# Mutating an antibody Fv against Arabidopsis At3g29740

The target is the putative BTB/POZ domain-containing protein At3g29740 from Arabidopsis thaliana.

Target sequence, possibly a single domain: MASQTNKELFVGGLARILKEQRQVDVRLKAGDSDQKGVSISAHKLVLSARSEVFKMILETEEIKATTTLDTITLSELKHTELVALVE

Starting Fv, numbered sequentially along each chain: VH: QVQLVQSGAEVKKPGSSVKVSCKASGGTIFPYRVSWVRQAPGQGLEYLGEVVGIFGTENYNKKFKGRVTITADKSTSTAYMELSSLRSEDTAVYYCARGTLDYGPGGGAFKYWGQGTMVTVSS VL: DVVMTQSPLSLPVTLGQPASISCRSSQSLVDSDGDNLLNWFQQRPGQSPRRLIYKASNRASGVPDRFSGSGSGTDFTLKISRVEAEDVGVYYCMQGLELPPTFGQGTKLEIK

Structure prediction before any mutation:
Amino acid sequence: MASQTNKELFVGGLARILKEQRQVDVRLKAGDSDQKGVSISAHKLVLSARSEVFKMILETEEIKATTTLDTITLSELKHTELVALVE
Amino acid sequence: QVQLVQSGAEVKKPGSSVKVSCKASGGTIFPYRVSWVRQAPGQGLEYLGEVVGIFGTENYNKKFKGRVTITADKSTSTAYMELSSLRSEDTAVYYCARGTLDYGPGGGAFKYWGQGTMVTVSS
Amino acid sequence: DVVMTQSPLSLPVTLGQPASISCRSSQSLVDSDGDNLLNWFQQRPGQSPRRLIYKASNRASGVPDRFSGSGSGTDFTLKISRVEAEDVGVYYCMQGLELPPTFGQGTKLEIK
């Protein structure tokens, strides 16, 4: 089962990057003020793979125009809803 | 660099319909709130309705509900407003306006405006 | 519908002087986050409207700093600290809290 070992190493590496929040390239912020502007760090690739909605948002000209860590404000979501979508 | 380009002026008879297009260049339409506003000659601004294509959201001013249909087409980066059962008082310039990724009503709407489309309704 | 009332409806101003436009709503424009959902637009002669101010006091991108917005609840003001020739046009307030969004009647600013 040599292919299983390679699969385990790949999945484990990806899970570690996600868990440690390394190489994050986007921040998400809910619209409710009760969170003091708290944002959630995430990976554009992971969000895009999980959600067609996020994929379309992340492909917009607003997001593509920057090389720094973007913050996307999703004003119609509460912070708790945003956390549930990202996890 | 985002520009909204609307279809050309139209002359229509009472009882007919008109469909105005609004195409984005330097950006897109489907992920954003697109609103439609009209202005009768010498008059102020009046909201017709809106769509957010990606969420399937539609809202209409009840004054026009039943006569106004607003849609967004992802593949062509174009929004449309159709007004049916036209009357002479529908003579106006019709504007589209696009928002930002801040989808809230106060901060994420009416940032970019089209050039306007004159619709004249006369017998 | 929320009624938006502007005053004055006609505003002749001398170049270089300040101008002030009032907007009053028939109900509070404060949302659940504490933001005042009041917008100001400028429409120059023959042009589309242009957003100047959102959430009562935030200048939109590319708007000169001589424009400022203030107020809360039901009373709002747009100020131009020093009127320039390119400021001629009609100014509209708009509430964004309740559907449908509604506009004031407009204030025509002219150079006298």

All structures and binding changes here come from computational prediction, not from measurement.

1. For the variant with heavy-chain Asp102 to Asn and Pro105 to Tyr, predicted affinity stays just as poor. Neither the starting Fv nor this CDR-H3 variant can be placed reliably on the target, so there are no contacts to interpret. The starting design remains the template.

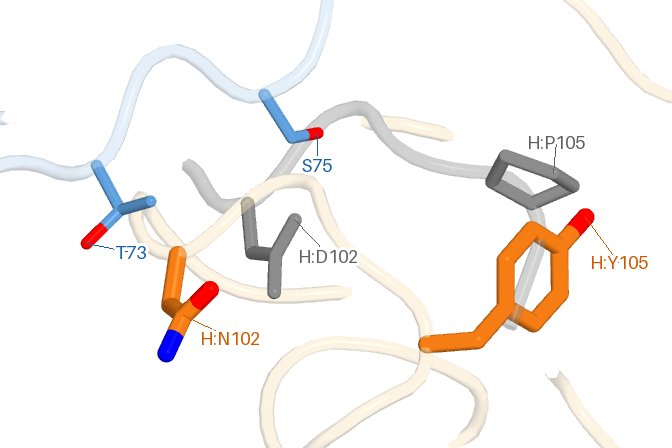
Heavy-chain Asp102 to Asn and Pro105 to Tyr are shown with target Thr73 and Ser75, old side chains in gray, new ones in orange and target residues in blue. Dashes in these pictures mark polar contacts in a single prediction; only those that persist from model to model count as bonds in the text.

2. With heavy-chain Tyr103 to Leu and Gly104 to Ser, modelled affinity holds at the same low level. Removing a ring and a flexible glycine from CDR-H3 still yields no convincing binding mode, and the template stands.

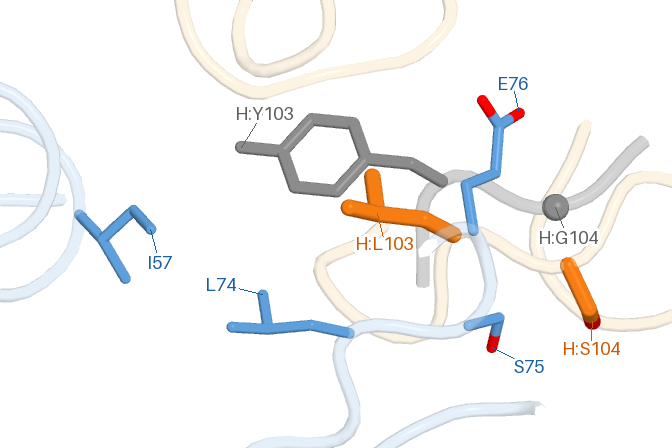
Heavy-chain Tyr103 to Leu and Gly104 to Ser appear with target Ile57, Leu74, Ser75 and Glu76.

3. Heavy-chain Asp102 to His together with light-chain Asp33 to His is predicted to be beneficial. A defined complex emerges. Heavy-chain His102 lies against target Glu62 and Asp70, hydrogen bonding to Glu62 and the Thr71 backbone. Light-chain His33, in CDR-L1, touches target Asp32 and Ser33 and bonds to the latter's backbone. Both histidines meet acidic residues, so relief of charge repulsion is a plausible explanation, though neither mutation is tested alone. This becomes the template.

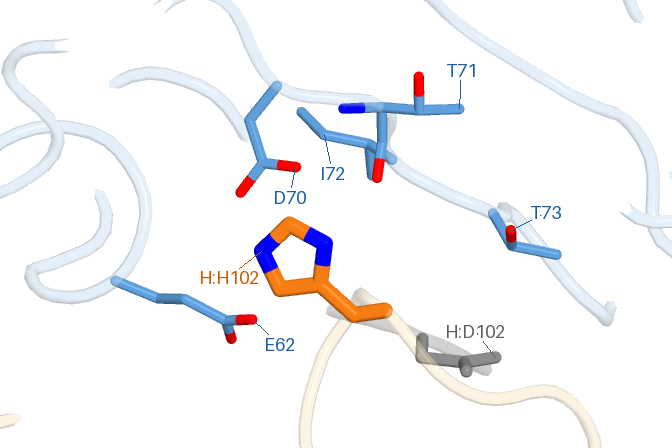
Heavy-chain Asp102 to His appears with target Glu62 and Asp70 through Thr73, the old binder superimposed on the new pose.

4. Once heavy-chain Gly27 to Tyr, heavy-chain Pro105 to Tyr and light-chain Lys55 to Asn are introduced, the predicted interaction weakens. In the template, Gly27 grazes target Glu61, Pro105 rests on target Ser75, and Lys55 has no consistent partner. The variant loses its defined placement, which these modest contacts do not readily explain, and is set aside.

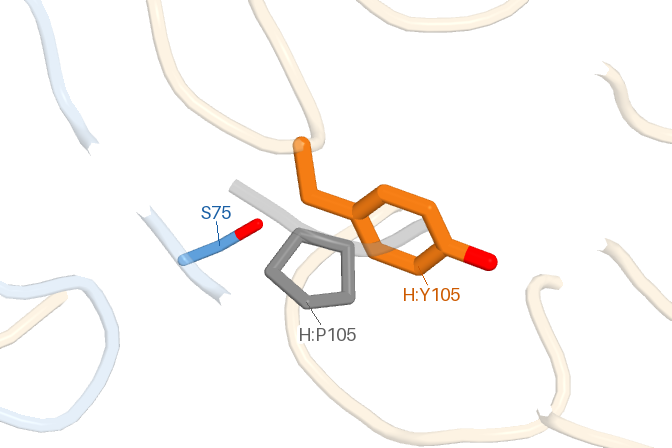
Heavy-chain Pro105 to Tyr is shown with target Ser75.

5. With heavy-chain His102 to Glu, heavy-chain Pro105 to Tyr and light-chain His33 to Asp, affinity is estimated to be lower than the template's. No reliable complex remains. Carboxylates replace both histidines that met acidic target residues, which probably disfavors this orientation, although the tyrosine may also contribute.

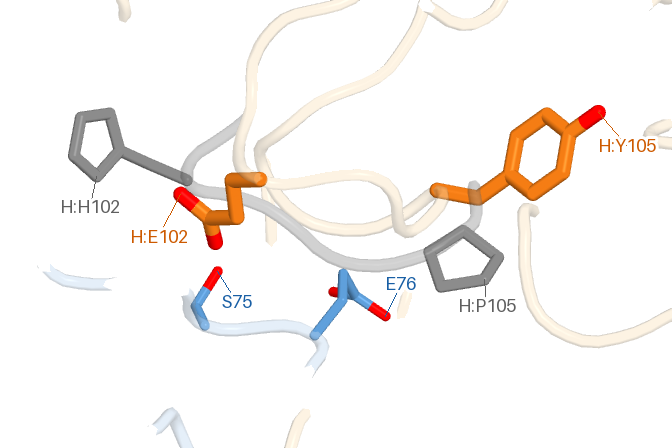
Heavy-chain His102 to Glu and Pro105 to Tyr appear with target Ser75 and Glu76, the old binder overlaid on the new pose.

6. For heavy-chain Gly27 to Tyr, Leu101 to Asn and His102 to Thr, computed affinity holds roughly steady. The Fv nevertheless shifts. Thr102 takes over Leu101's packing against target Ile63 and Ile72 and its main-chain hydrogen bond with target Thr73, while Asn101 pairs with the target Ser75 backbone. Tyr27 finds no steady partner. Heavy-chain Phe55 moves from target Val53 to Ile57, heavy-chain Pro31 reaches target Met56, and heavy-chain Val2 and Thr28 release target Glu61. Gains and losses apparently balance, and the template is retained.

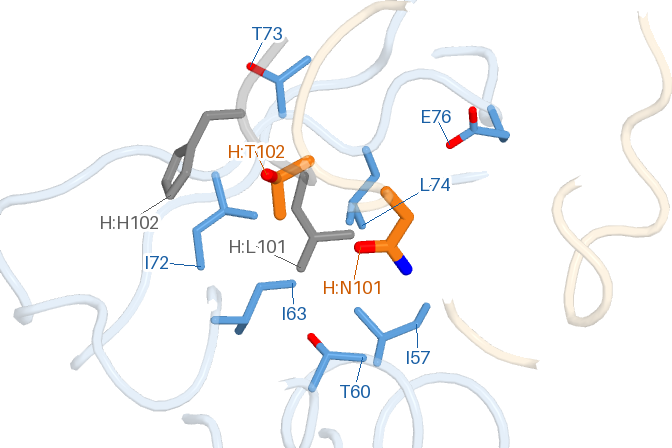
Heavy-chain Leu101 to Asn and His102 to Thr are shown with target residues including Ile63, Ile72 and Thr73.

7. As a result of heavy-chain Gly27 to Lys, Thr57 to Asn and His102 to Ser, predicted affinity decreases. The template's Thr57, in CDR-H2, hydrogen bonds to target Glu76, and His102 to target Glu62. Disturbing both bonds could explain why the variant has no dependable placement, but the three effects cannot be separated.

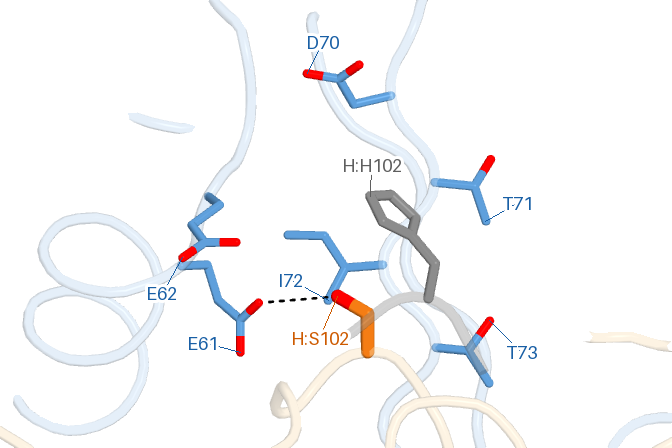
Heavy-chain His102 to Ser appears with target Glu61, Glu62 and Asp70 through Thr73.

8. The computed verdict on heavy-chain Tyr32 to Ser and Val52 to Asn is unfavorable. In the template, Tyr32 of CDR-H1 lies across target Thr60, Glu61 and Glu62, hydrogen bonding to both glutamates, while Val52 leans on target Glu76. Serine probably cannot span that loop, and asparagine makes a nonpolar contact polar. The binding mode becomes uncertain.

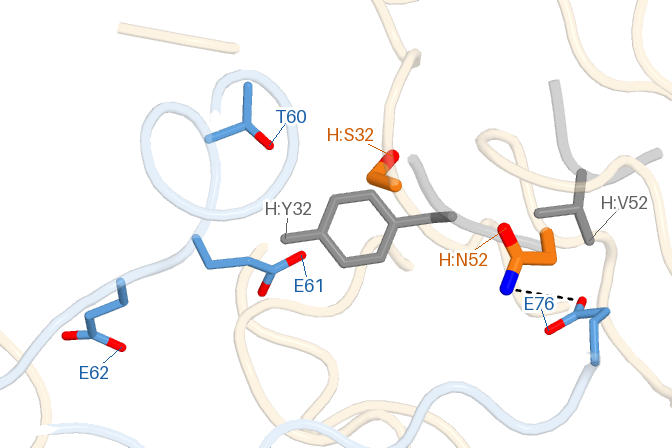
Heavy-chain Tyr32 to Ser and Val52 to Asn are shown with target Thr60, Glu61, Glu62 and Glu76.

9. Once heavy-chain Thr28 to Lys, heavy-chain His102 to Asp and light-chain His33 to Asp are made, the modelled interaction weakens. This is the starting sequence plus Lys28, and it likewise lacks a clear placement. Thr28 bonded to target Glu61 through its own backbone, which lysine also offers, so losing the histidines seems the likelier cause.

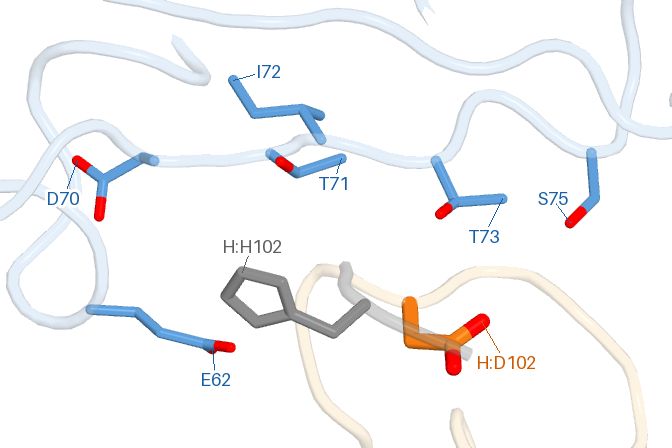
Heavy-chain His102 to Asp appears with target Glu62, Asp70 through Thr73, and Ser75.

10. With heavy-chain His102 to Asn, heavy-chain Tyr103 to Lys and light-chain His33 to Asp, affinity is estimated to exceed the template's. The Fv shifts, and Asn102 trades histidine's contacts for packing against target Ile72 and a hydrogen bond to the target Thr73 backbone. Where Tyr103 had no steady contact, Lys103 pairs main chain to main chain with that same threonine. Heavy-chain Pro31 also reaches target Met56, although heavy-chain Glu50 now approaches the like-charged target Glu76. Light-chain Asp33 forms a salt bridge with target Lys29, suggesting that the value of this aspartate depends on orientation. All three mutations enter the template.

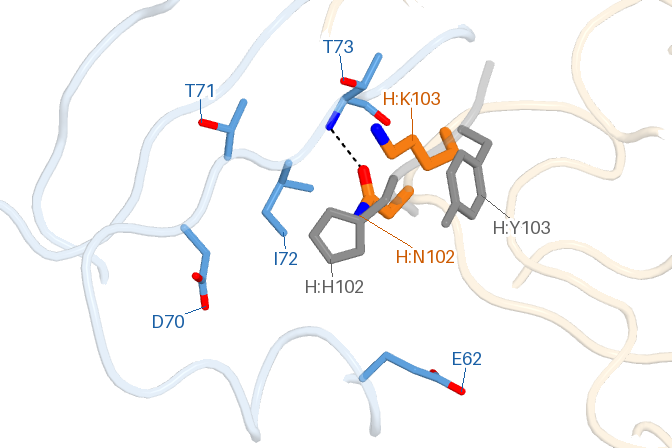
Heavy-chain His102 to Asn and Tyr103 to Lys are shown with target Glu62 and Asp70 through Thr73.

11. For heavy-chain Gly53 to Pro, Thr57 to Lys and Pro105 to Tyr, predicted affinity improves. Lys57 keeps threonine's packing against target Glu76 and adds a salt bridge to target Glu81, a natural fit for a long, positive side chain. Position 53 has no steady contact before or after, and position 105 merely exchanges a glancing touch on target Ser75 for one on Glu76. Target Leu74 now meets heavy-chain Phe55 instead of Leu101. The salt bridge is an attractive explanation, but no variant isolates it. This becomes the template.

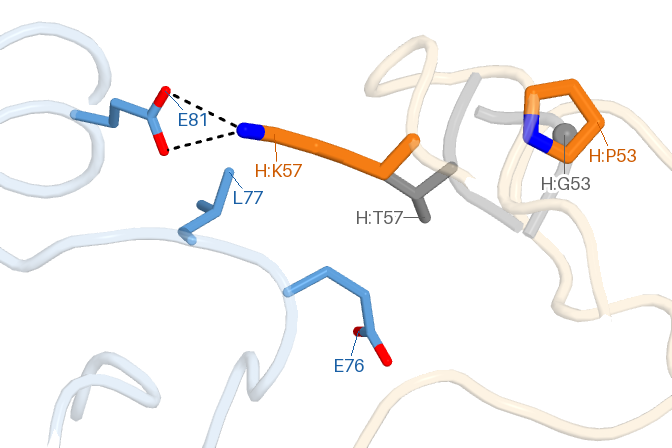
Heavy-chain Thr57 to Lys and Gly53 to Pro appear with target Glu76, Leu77 and Glu81.

12. As a result of heavy-chain Lys57 to Thr, Asn102 to Glu and Lys103 to Tyr, expected affinity falls sharply. The variant has no reliable placement. It removes the partner of target Glu81 and changes both residues that bond to target Thr73. Losing two positive charges while adding a negative one probably suits this acidic surface badly.

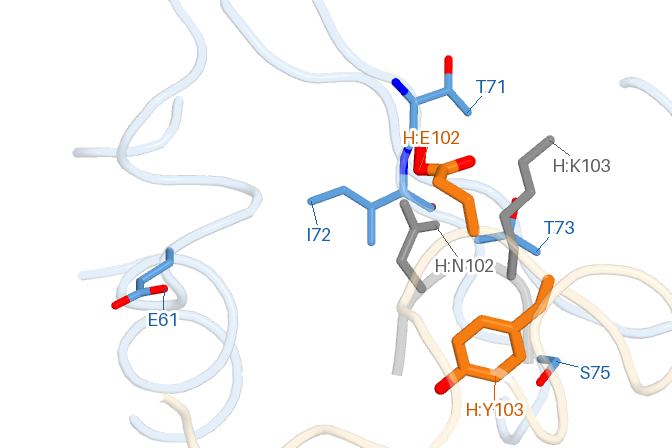
Heavy-chain Asn102 to Glu and Lys103 to Tyr are shown with target Glu61, Thr71 through Thr73, and Ser75.

13. Heavy-chain Phe55 to Ile with Leu101 to Thr is predicted to be strongly detrimental. The template's Phe55 nestles among target Ile57, Leu74, Leu77 and Leu85, and Leu101 also presses on that isoleucine. The smaller, beta-branched replacements, one of them polar, probably cover this hydrophobic patch poorly. No convincing complex remains, and either mutation could be responsible.

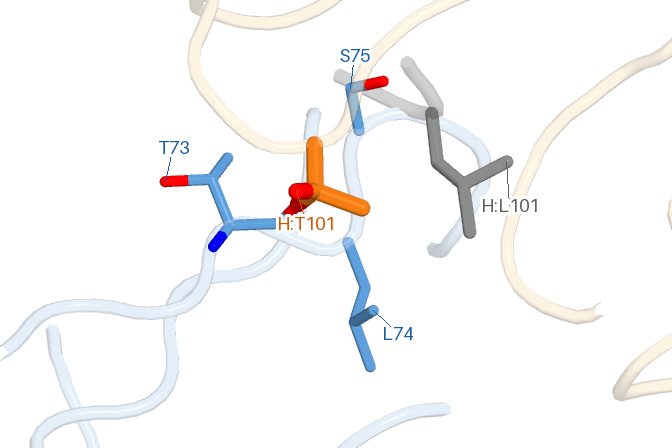
Heavy-chain Leu101 to Thr appears with target Thr73, Leu74 and Ser75, the old binder superimposed on the new pose.

14. Once heavy-chain Lys57 to Thr, Asn102 to Asp and Lys103 to Leu are introduced, the computed interaction weakens greatly. The defined complex is lost, along with its bridge to target Glu81. Aspartate matches asparagine in size, but its side chain cannot donate a hydrogen bond to the target Thr73 backbone. The charge change matches variant 12, suggesting a shared electrostatic penalty.

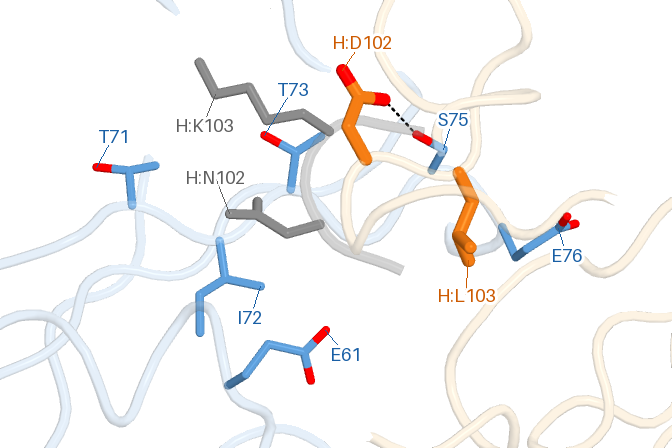
Heavy-chain Asn102 to Asp and Lys103 to Leu are shown with target Glu61, Thr71 through Thr73, Ser75 and Glu76.

Variant 11 is the best overall, predicted to bind far better than the starting Fv, with moderate confidence in its interface. It carries heavy-chain Gly53 to Pro, Thr57 to Lys, Asp102 to Asn, Tyr103 to Lys and Pro105 to Tyr, with the original light chain.

Final sequence: VH: QVQLVQSGAEVKKPGSSVKVSCKASGGTIFPYRVSWVRQAPGQGLEYLGEVVPIFGKENYNKKFKGRVTITADKSTSTAYMELSSLRSEDTAVYYCARGTLNKGYGGGAFKYWGQGTMVTVSS VL: DVVMTQSPLSLPVTLGQPASISCRSSQSLVDSDGDNLLNWFQQRPGQSPRRLIYKASNRASGVPDRFSGSGSGTDFTLKISRVEAEDVGVYYCMQGLELPPTFGQGTKLEIK

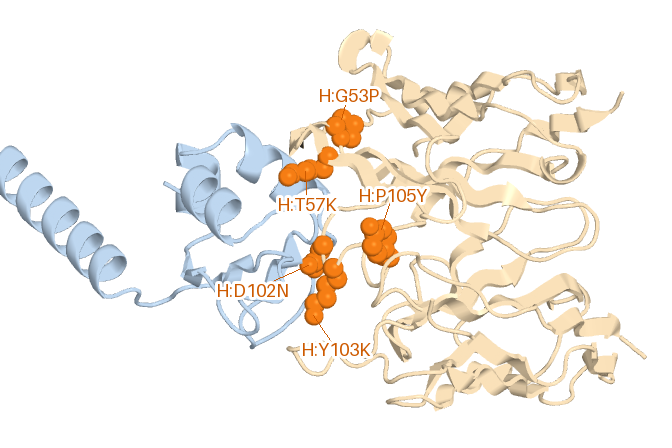
The final complex shows the target in pale blue and the binder in pale orange, with side chains that differ from the start as orange spheres.

The predictions favor hydrophobic coverage of the target's helices: a large nonpolar side chain such as heavy-chain Phe55 among target Ile57, Leu74, Leu77 and Leu85, supported by heavy-chain Leu101, with heavy-chain Phe30, Pro31 and Ile54 around target Met56 and heavy-chain Tyr32 on target Thr60. They favor CDR-H3 hydrogen bonds to target Thr73 and Ser75, made through a neutral polar residue at heavy-chain 102 and the backbones of Lys103 and Gly104. They also favor complementary charges, with heavy-chain Arg33 and Lys57 facing target Glu76 and Glu81, and light-chain Asp33 facing target Lys29. Although the mutations come only in combinations, the predictions argue against an acid at heavy-chain 102, losing both heavy-chain Lys57 and Lys103, or shrinking heavy-chain Phe55 and Leu101 together.